# Designing a minibinder against a Hymenobacter AraC/XylS-type protein

The target is a Hymenobacter protein containing an AraC/XylS-type helix-turn-helix domain. The site combines exposed strands, carrying both hydrophobic and acidic side chains, with neighbouring loops and helices. The binder has 71 residues, forming one strand and three helices. All structures and outcomes here are computed, and none comes from an assay.

Target sequence: MRELLVELGLVPLRVELGEVELLGTQQVIDWARLQQRLEAEGFALLDRLSPQQRLVVQIKEVIAELLRKEPAALRSGHFSRLLSERLQRRFAYLSDVFSATEGLSLEQYVIRQRVEEARCLLRDGTLPVGRIATVLGFSNLGHLSRQFQRATGLSPSEYRRQCLLQASVATLSDSGASG

Starting binder: SETPFFYLQAGDSPLGREWMEEVRRLRSVLDPEEAALLDAFVNGSEEARKQAPRVRAILRRAKRKLRRLEQ

Substitutions always refer to the binder, and each candidate is built on and compared with the running best.

## The strand and the helices beside it

Gly11Ser/Trp19Tyr/Leu59Lys comes first. Gly11 bonds to the backbone of target Gly42, Trp19 packs against target Leu17, Gly18 and Phe43, and Leu59 only grazes the surface. The combination is predicted to weaken binding. Lys59 gains salt bridges to target Glu16 and Glu19, but Tyr19 loses the Gly18 contact and binder Tyr7 loses two hydrogen bonds, which may outweigh the gain.

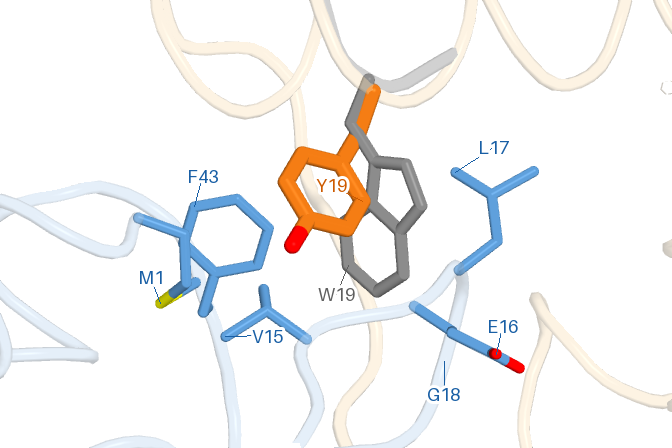
Trp19Tyr near target Leu17, Gly18 and Phe43, with the old side chain gray, the new one orange and target residues blue. The close-ups each come from a single predicted structure, whose polar contacts are dashed; the discussion ignores those that don't recur across predictions.

In Pro4Ile/Gln9Arg/Leu59Lys, the proline lies against target Leu22, the glutamine against target Leu46, Val57 and Lys60, and the leucine again offers little. This is predicted to strengthen binding greatly and becomes the running best. The strand shifts register: Ile4 takes over binder Phe6's backbone pairing with target Val20 and packs against target Leu22 and Trp31. Arg9 reaches target Glu39, Gly42 and Glu102, while Lys59 bridges target Glu16 and Glu19. Isoleucine supplies the backbone NH that proline lacks and suits a strand, though the three contributions cannot be separated.

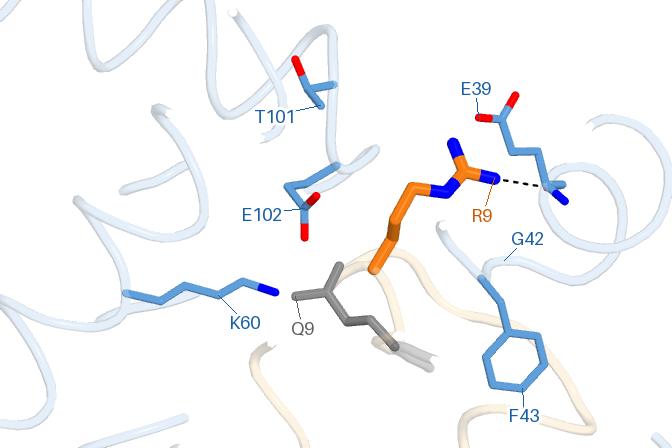
Gln9Arg beside target Glu39, Gly42, Lys60 and Glu102.

Phe5Leu/Ser45Asn/Lys59Leu alters the ring against target Glu19 and Leu46, a hydrogen bond to target Glu61, and the bridging lysine. Binding is predicted to weaken sharply. Leu5 keeps the same partners, but the hydrogen bond and both salt bridges disappear, suggesting that the polar losses matter most.

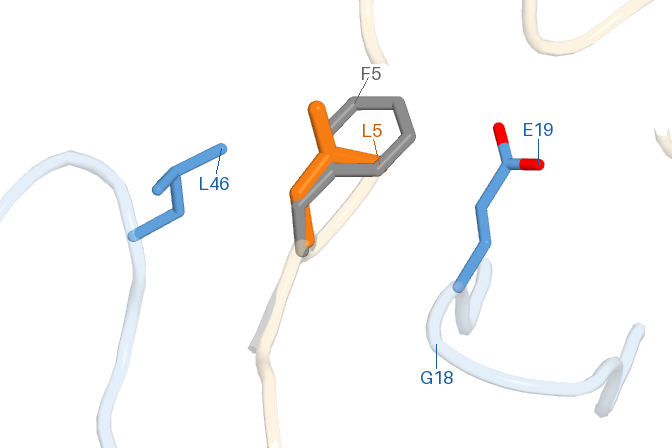
Phe5Leu beside target Glu19 and Leu46.

Next is Ser1Asn/Leu26Tyr/Arg56Ile. Ser1 hydrogen-bonds to target Glu21, Leu26 brushes target Leu17, and Arg56 forms a salt bridge with target Glu19. The result is predicted to weaken binding substantially. Asn1 keeps its bond and Tyr26 packs against Leu17, so the likeliest cost is Ile56 abandoning the salt bridge.

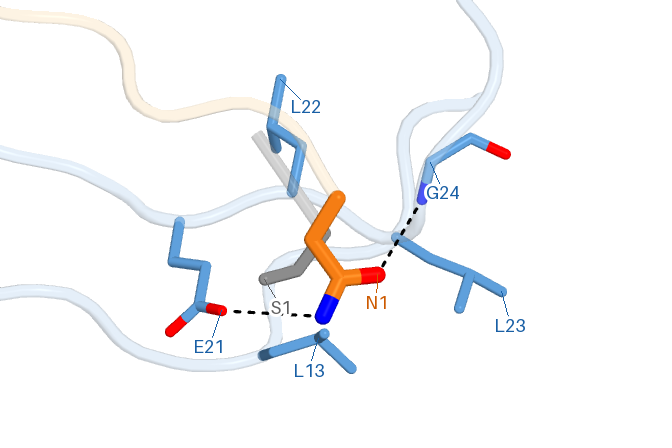
Ser1Asn near target Glu21 and Gly24.

## The loop after the strand and the first helix

Arg9Tyr/Arg24Gly replaces two arginines, one bonded to the backbone of target Glu39, the other paired with target Glu116. It is predicted to weaken binding. Tyr9 packs broadly but loses the Glu39 bond, and Gly24 makes no lasting contact. Glycine may also loosen the helix.

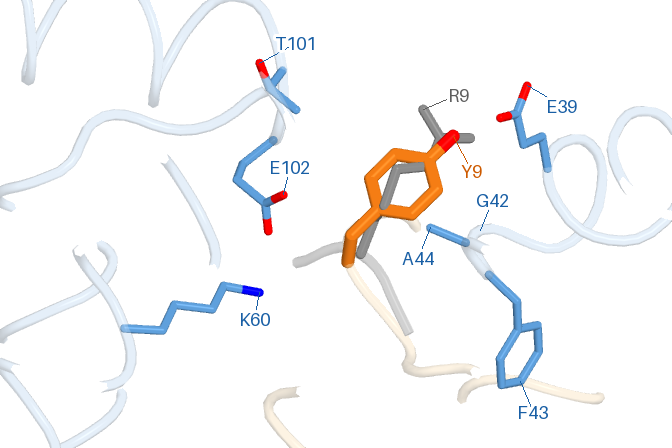
Arg9Tyr among target Glu39, Gly42, Phe43 and Glu102.

Phe6Gln/Leu8Trp changes two residues that rest on target Phe43, with Phe6 also covering target Met1, Gly18 and Val20. Binding is again predicted to weaken. The pose moves, taking Gln6 to target Glu19 and Leu46, and Trp8 to target Leu49, Val56 and Val57. These contacts apparently do not repay the lost hydrophobic packing.

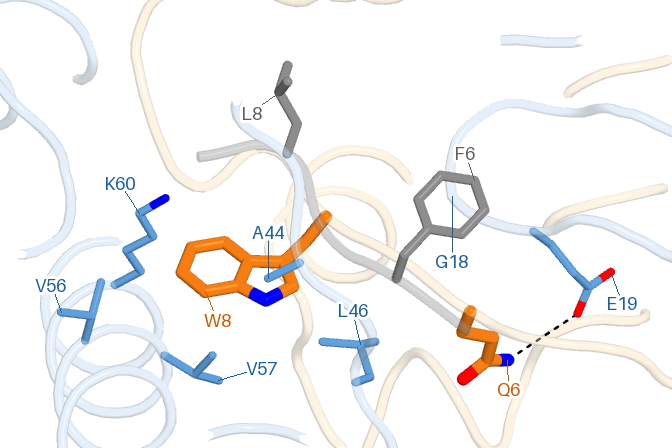
Phe6Gln/Leu8Trp with target Glu19, Leu46, Val56 and Val57.

Trp19Tyr/Leu26Val revisits the tryptophan over target Leu17, Gly18 and Phe43, and the leucine at the edge of Leu17. The pair is predicted to strengthen binding and is carried forward as the running best. Tyr19 keeps Leu17 and Phe43 and now hydrogen-bonds to the Gly18 backbone, while Val26 packs against Leu17. The same tyrosine lacked that bond in the first candidate, so its value may depend on the pose.

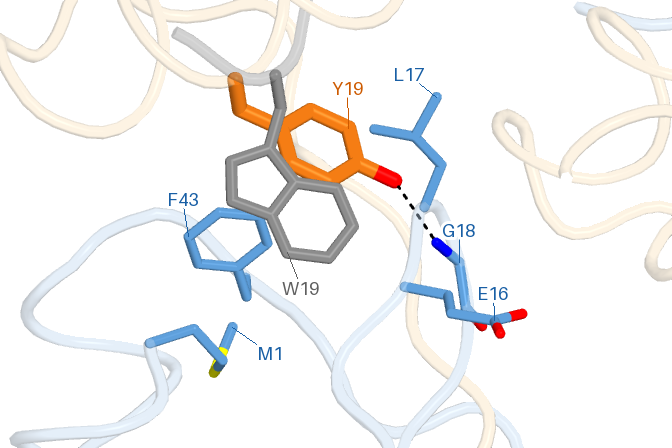
Trp19Tyr with target Leu17, Gly18 and Phe43.

Phe6Met/Leu8Glu/Arg24Ser covers both strand residues on target Phe43 and the arginine paired with target Glu116. It is predicted to weaken binding markedly. Met6 retains much of the packing, but Glu8 puts a charge against an aromatic ring, Ser24 loses the salt bridge, and binder Ala10 loses contacts. Any of these could contribute.

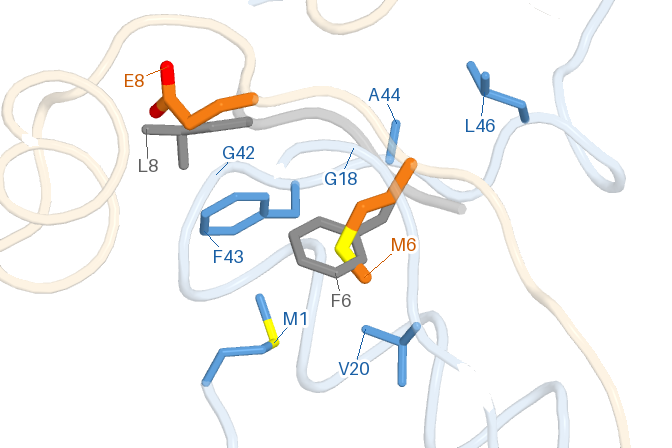
Phe6Met/Leu8Glu near target Met1, Val20 and Phe43.

In Arg9His/Arg27Lys, the first arginine lies between target Glu39 and Glu102, and the second skims the target helix around Cys120. This is predicted to leave binding about the same, and the running best stays. His9 hydrogen-bonds to both glutamates, plausibly standing in for arginine, while Lys27 remains peripheral.

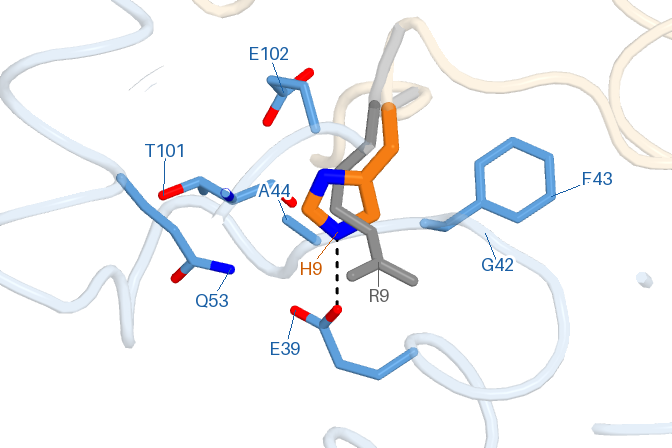
Arg9His between target Glu39 and Glu102.

Phe5Ile/Ala10Phe/Ser13Thr involves the ring on target Glu19 and Leu46, an alanine nestled against target Phe98, Leu104 and Tyr109, and a serine near target Glu41. Binding is predicted to weaken greatly. Thr13 gains a bond to the Glu41 backbone, but Ile5 loses Glu19, and Phe10 gives up all the alanine's contacts for a backbone bond to target Gly42. The ring is probably too large for the alanine's niche.

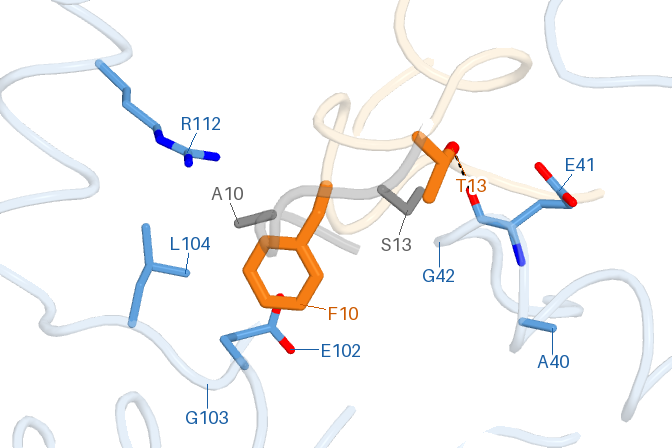
Ala10Phe/Ser13Thr near target Glu41, Gly42, Glu102 and Leu104.

Val26Asp/Arg27Leu exchanges the valine on target Leu17 and the arginine skimming target Glu116 and Glu117. The exchange is predicted to weaken binding. Asp26 still meets Leu17, a poor partner for a carboxylate, and Leu27 hardly reaches the target. Making the binder more negative beside an acidic surface may add to the cost.

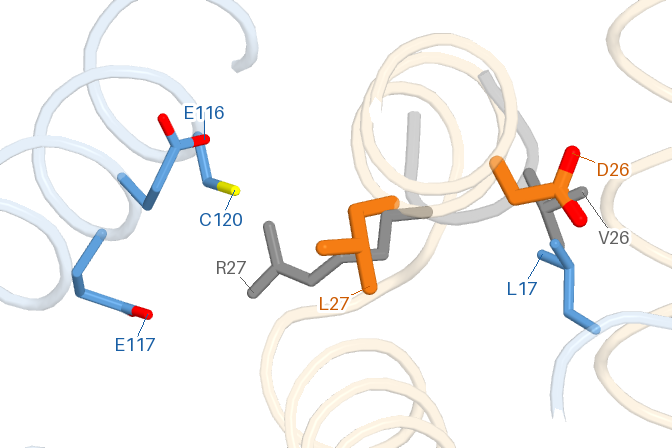
Val26Asp/Arg27Leu facing target Leu17, Glu116, Glu117 and Cys120.

With Phe5Trp/Ser13Asn/Leu15Ile, the outgoing residues respectively contact target Glu19 and Leu46, graze target Glu41, and pack against Glu41 and target Phe43. Binding is predicted to stay essentially unchanged, so the running best stands. Trp5 keeps Leu46, Asn13 stays marginal and Ile15 keeps both partners, suggesting room for conservative changes.

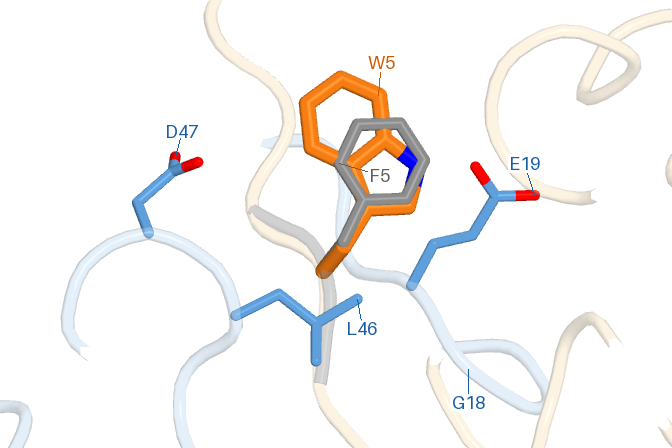
Phe5Trp beside target Glu19 and Leu46.

## The acidic patch and the paired strands

Asn43Lys/Arg56Gly replaces an asparagine against target Lys60 and the arginine bridging target Glu19. It is predicted to weaken binding. Lys43 finds target Gln113, but Gly56 has no steady partner. As with isoleucine at 56, the missing salt bridge is a likely cause.

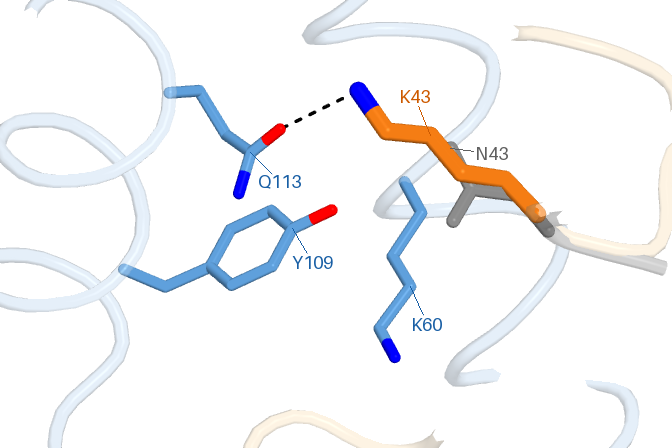
Asn43Lys near target Lys60, Tyr109 and Gln113.

Ile4Val/Arg24Ser/Lys59Phe changes the residue on target Leu22 and Trp31, together with those bridging target Glu116, Glu16 and Glu19. The set is predicted to weaken binding considerably. Val4 preserves the packing and Ser24 bonds to target Arg119, but neither Ser24 nor Phe59 can form salt bridges, which probably explains much of the decline.

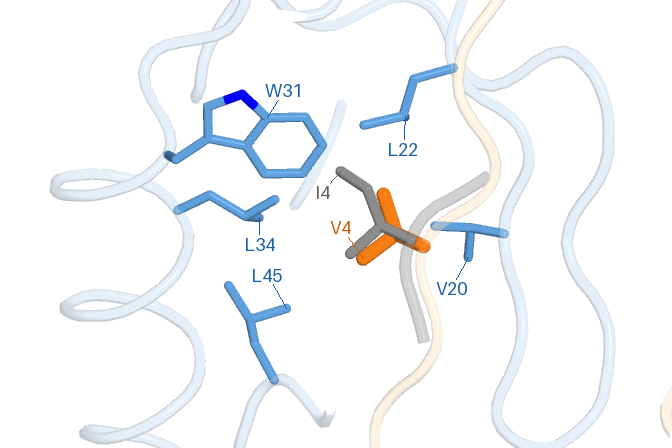
Ile4Val against target Val20, Leu22 and Trp31.

In Tyr7Ala/Gly11Ser/Tyr19Phe, Tyr7 packs against target Ala44, Leu46, Leu49 and Val57 and bonds to target Glu102. Gly11 also bonds to Glu102, and Tyr19 to target Gly18. Binding is predicted to weaken. Ser11 keeps its backbone bond, but Ala7 loses most of the packing and both tyrosine hydroxyl bonds vanish, making the tyrosine changes the likelier cause.

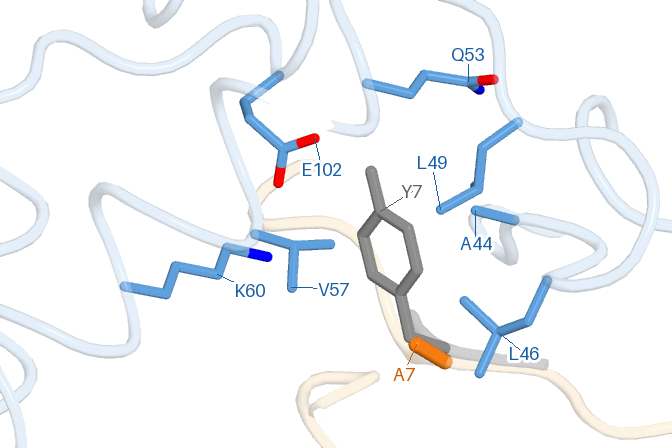
Tyr7Ala near target Leu46, Leu49, Val57 and Glu102.

Arg9Lys/Lys59Tyr alters the arginine at target Glu39 and the lysine at target Glu16 and Glu19. It is predicted to weaken binding severely. Lys9 gains a salt bridge to Glu39, whereas Tyr59 merely packs against Glu16 and target Leu17, again pointing to the charge at 59.

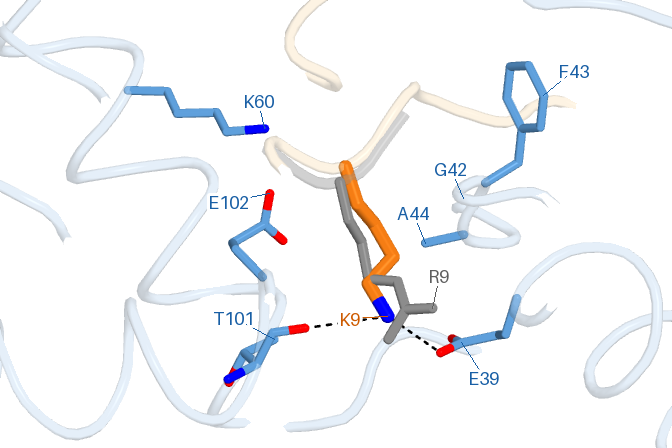
Arg9Lys among target Glu39, Gly42, Thr101 and Glu102.

Ser1His/Phe5Arg replaces the serine bonded to target Glu21 and the ring on target Glu19 and Leu46. Binding is predicted to weaken. His1 trades the hydrogen bond for packing, and Arg5 forms a salt bridge with Glu19. The contacts give no clear explanation, though Glu19 already has two positive partners.

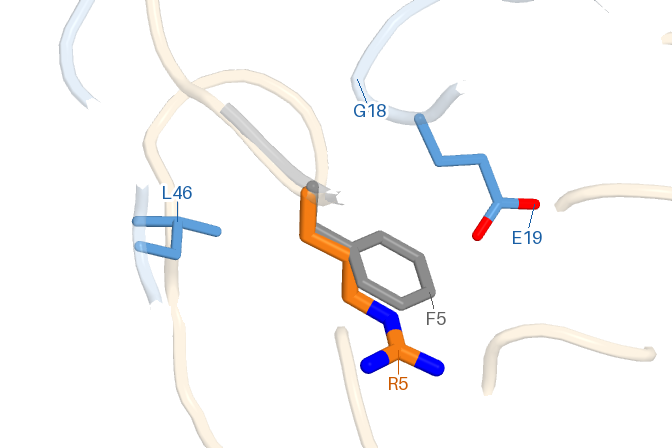
Phe5Arg beside target Glu19 and Leu46.

Arg9Leu/Leu15Thr/Lys59Met changes the arginine at target Glu39, the leucine on target Glu41 and Phe43, and the bridging lysine. This too is predicted to weaken binding. Thr15 gains a hydrogen bond to Glu41, but Leu9 and Met59 lose their side-chain polar bonds, probably the greater effect.

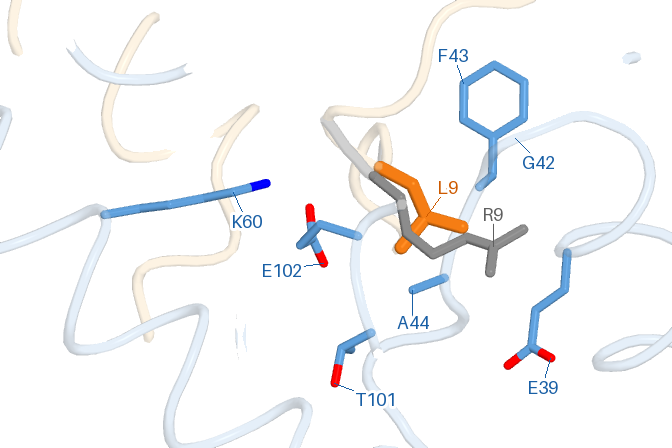
Arg9Leu near target Gly42, Phe43 and Ala44.

## The interface as a whole

The best design carries Pro4Ile/Gln9Arg/Trp19Tyr/Leu26Val/Leu59Lys. It is predicted to bind far more strongly than the start, with a confidently modelled interface.

Final binder: SETIFFYLRAGDSPLGREYMEEVRRVRSVLDPEEAALLDAFVNGSEEARKQAPRVRAIKRRAKRKLRRLEQ

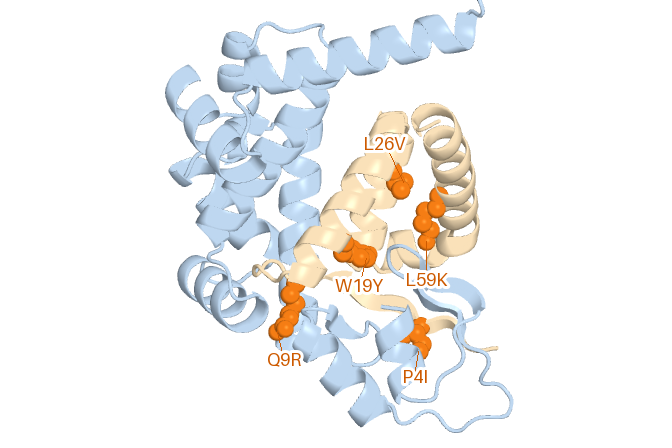
The final complex, with the target pale blue, the binder pale orange and side chains that differ from the start as orange spheres.

Because substitutions always come in groups, preferences at single positions are inferences. The predictions favor a binder strand that pairs with target backbone on both sides, with a branched hydrophobic residue at 4, aromatics at 5 to 7 and leucine at 8. The following loop suits a hydrogen-bonding arginine or histidine at 9 and a small residue at 10. Tyrosine at 19 and valine at 26 suit the surface around target Leu17.

They also favor positive side chains at binder positions 24, 56 and 59, facing target Glu116, Glu19 and Glu16. Every candidate that removes one is predicted to bind more weakly. The changes to avoid are neutralizing these positions, adding bulk at 10, and placing acidic side chains against target Leu17 or Phe43.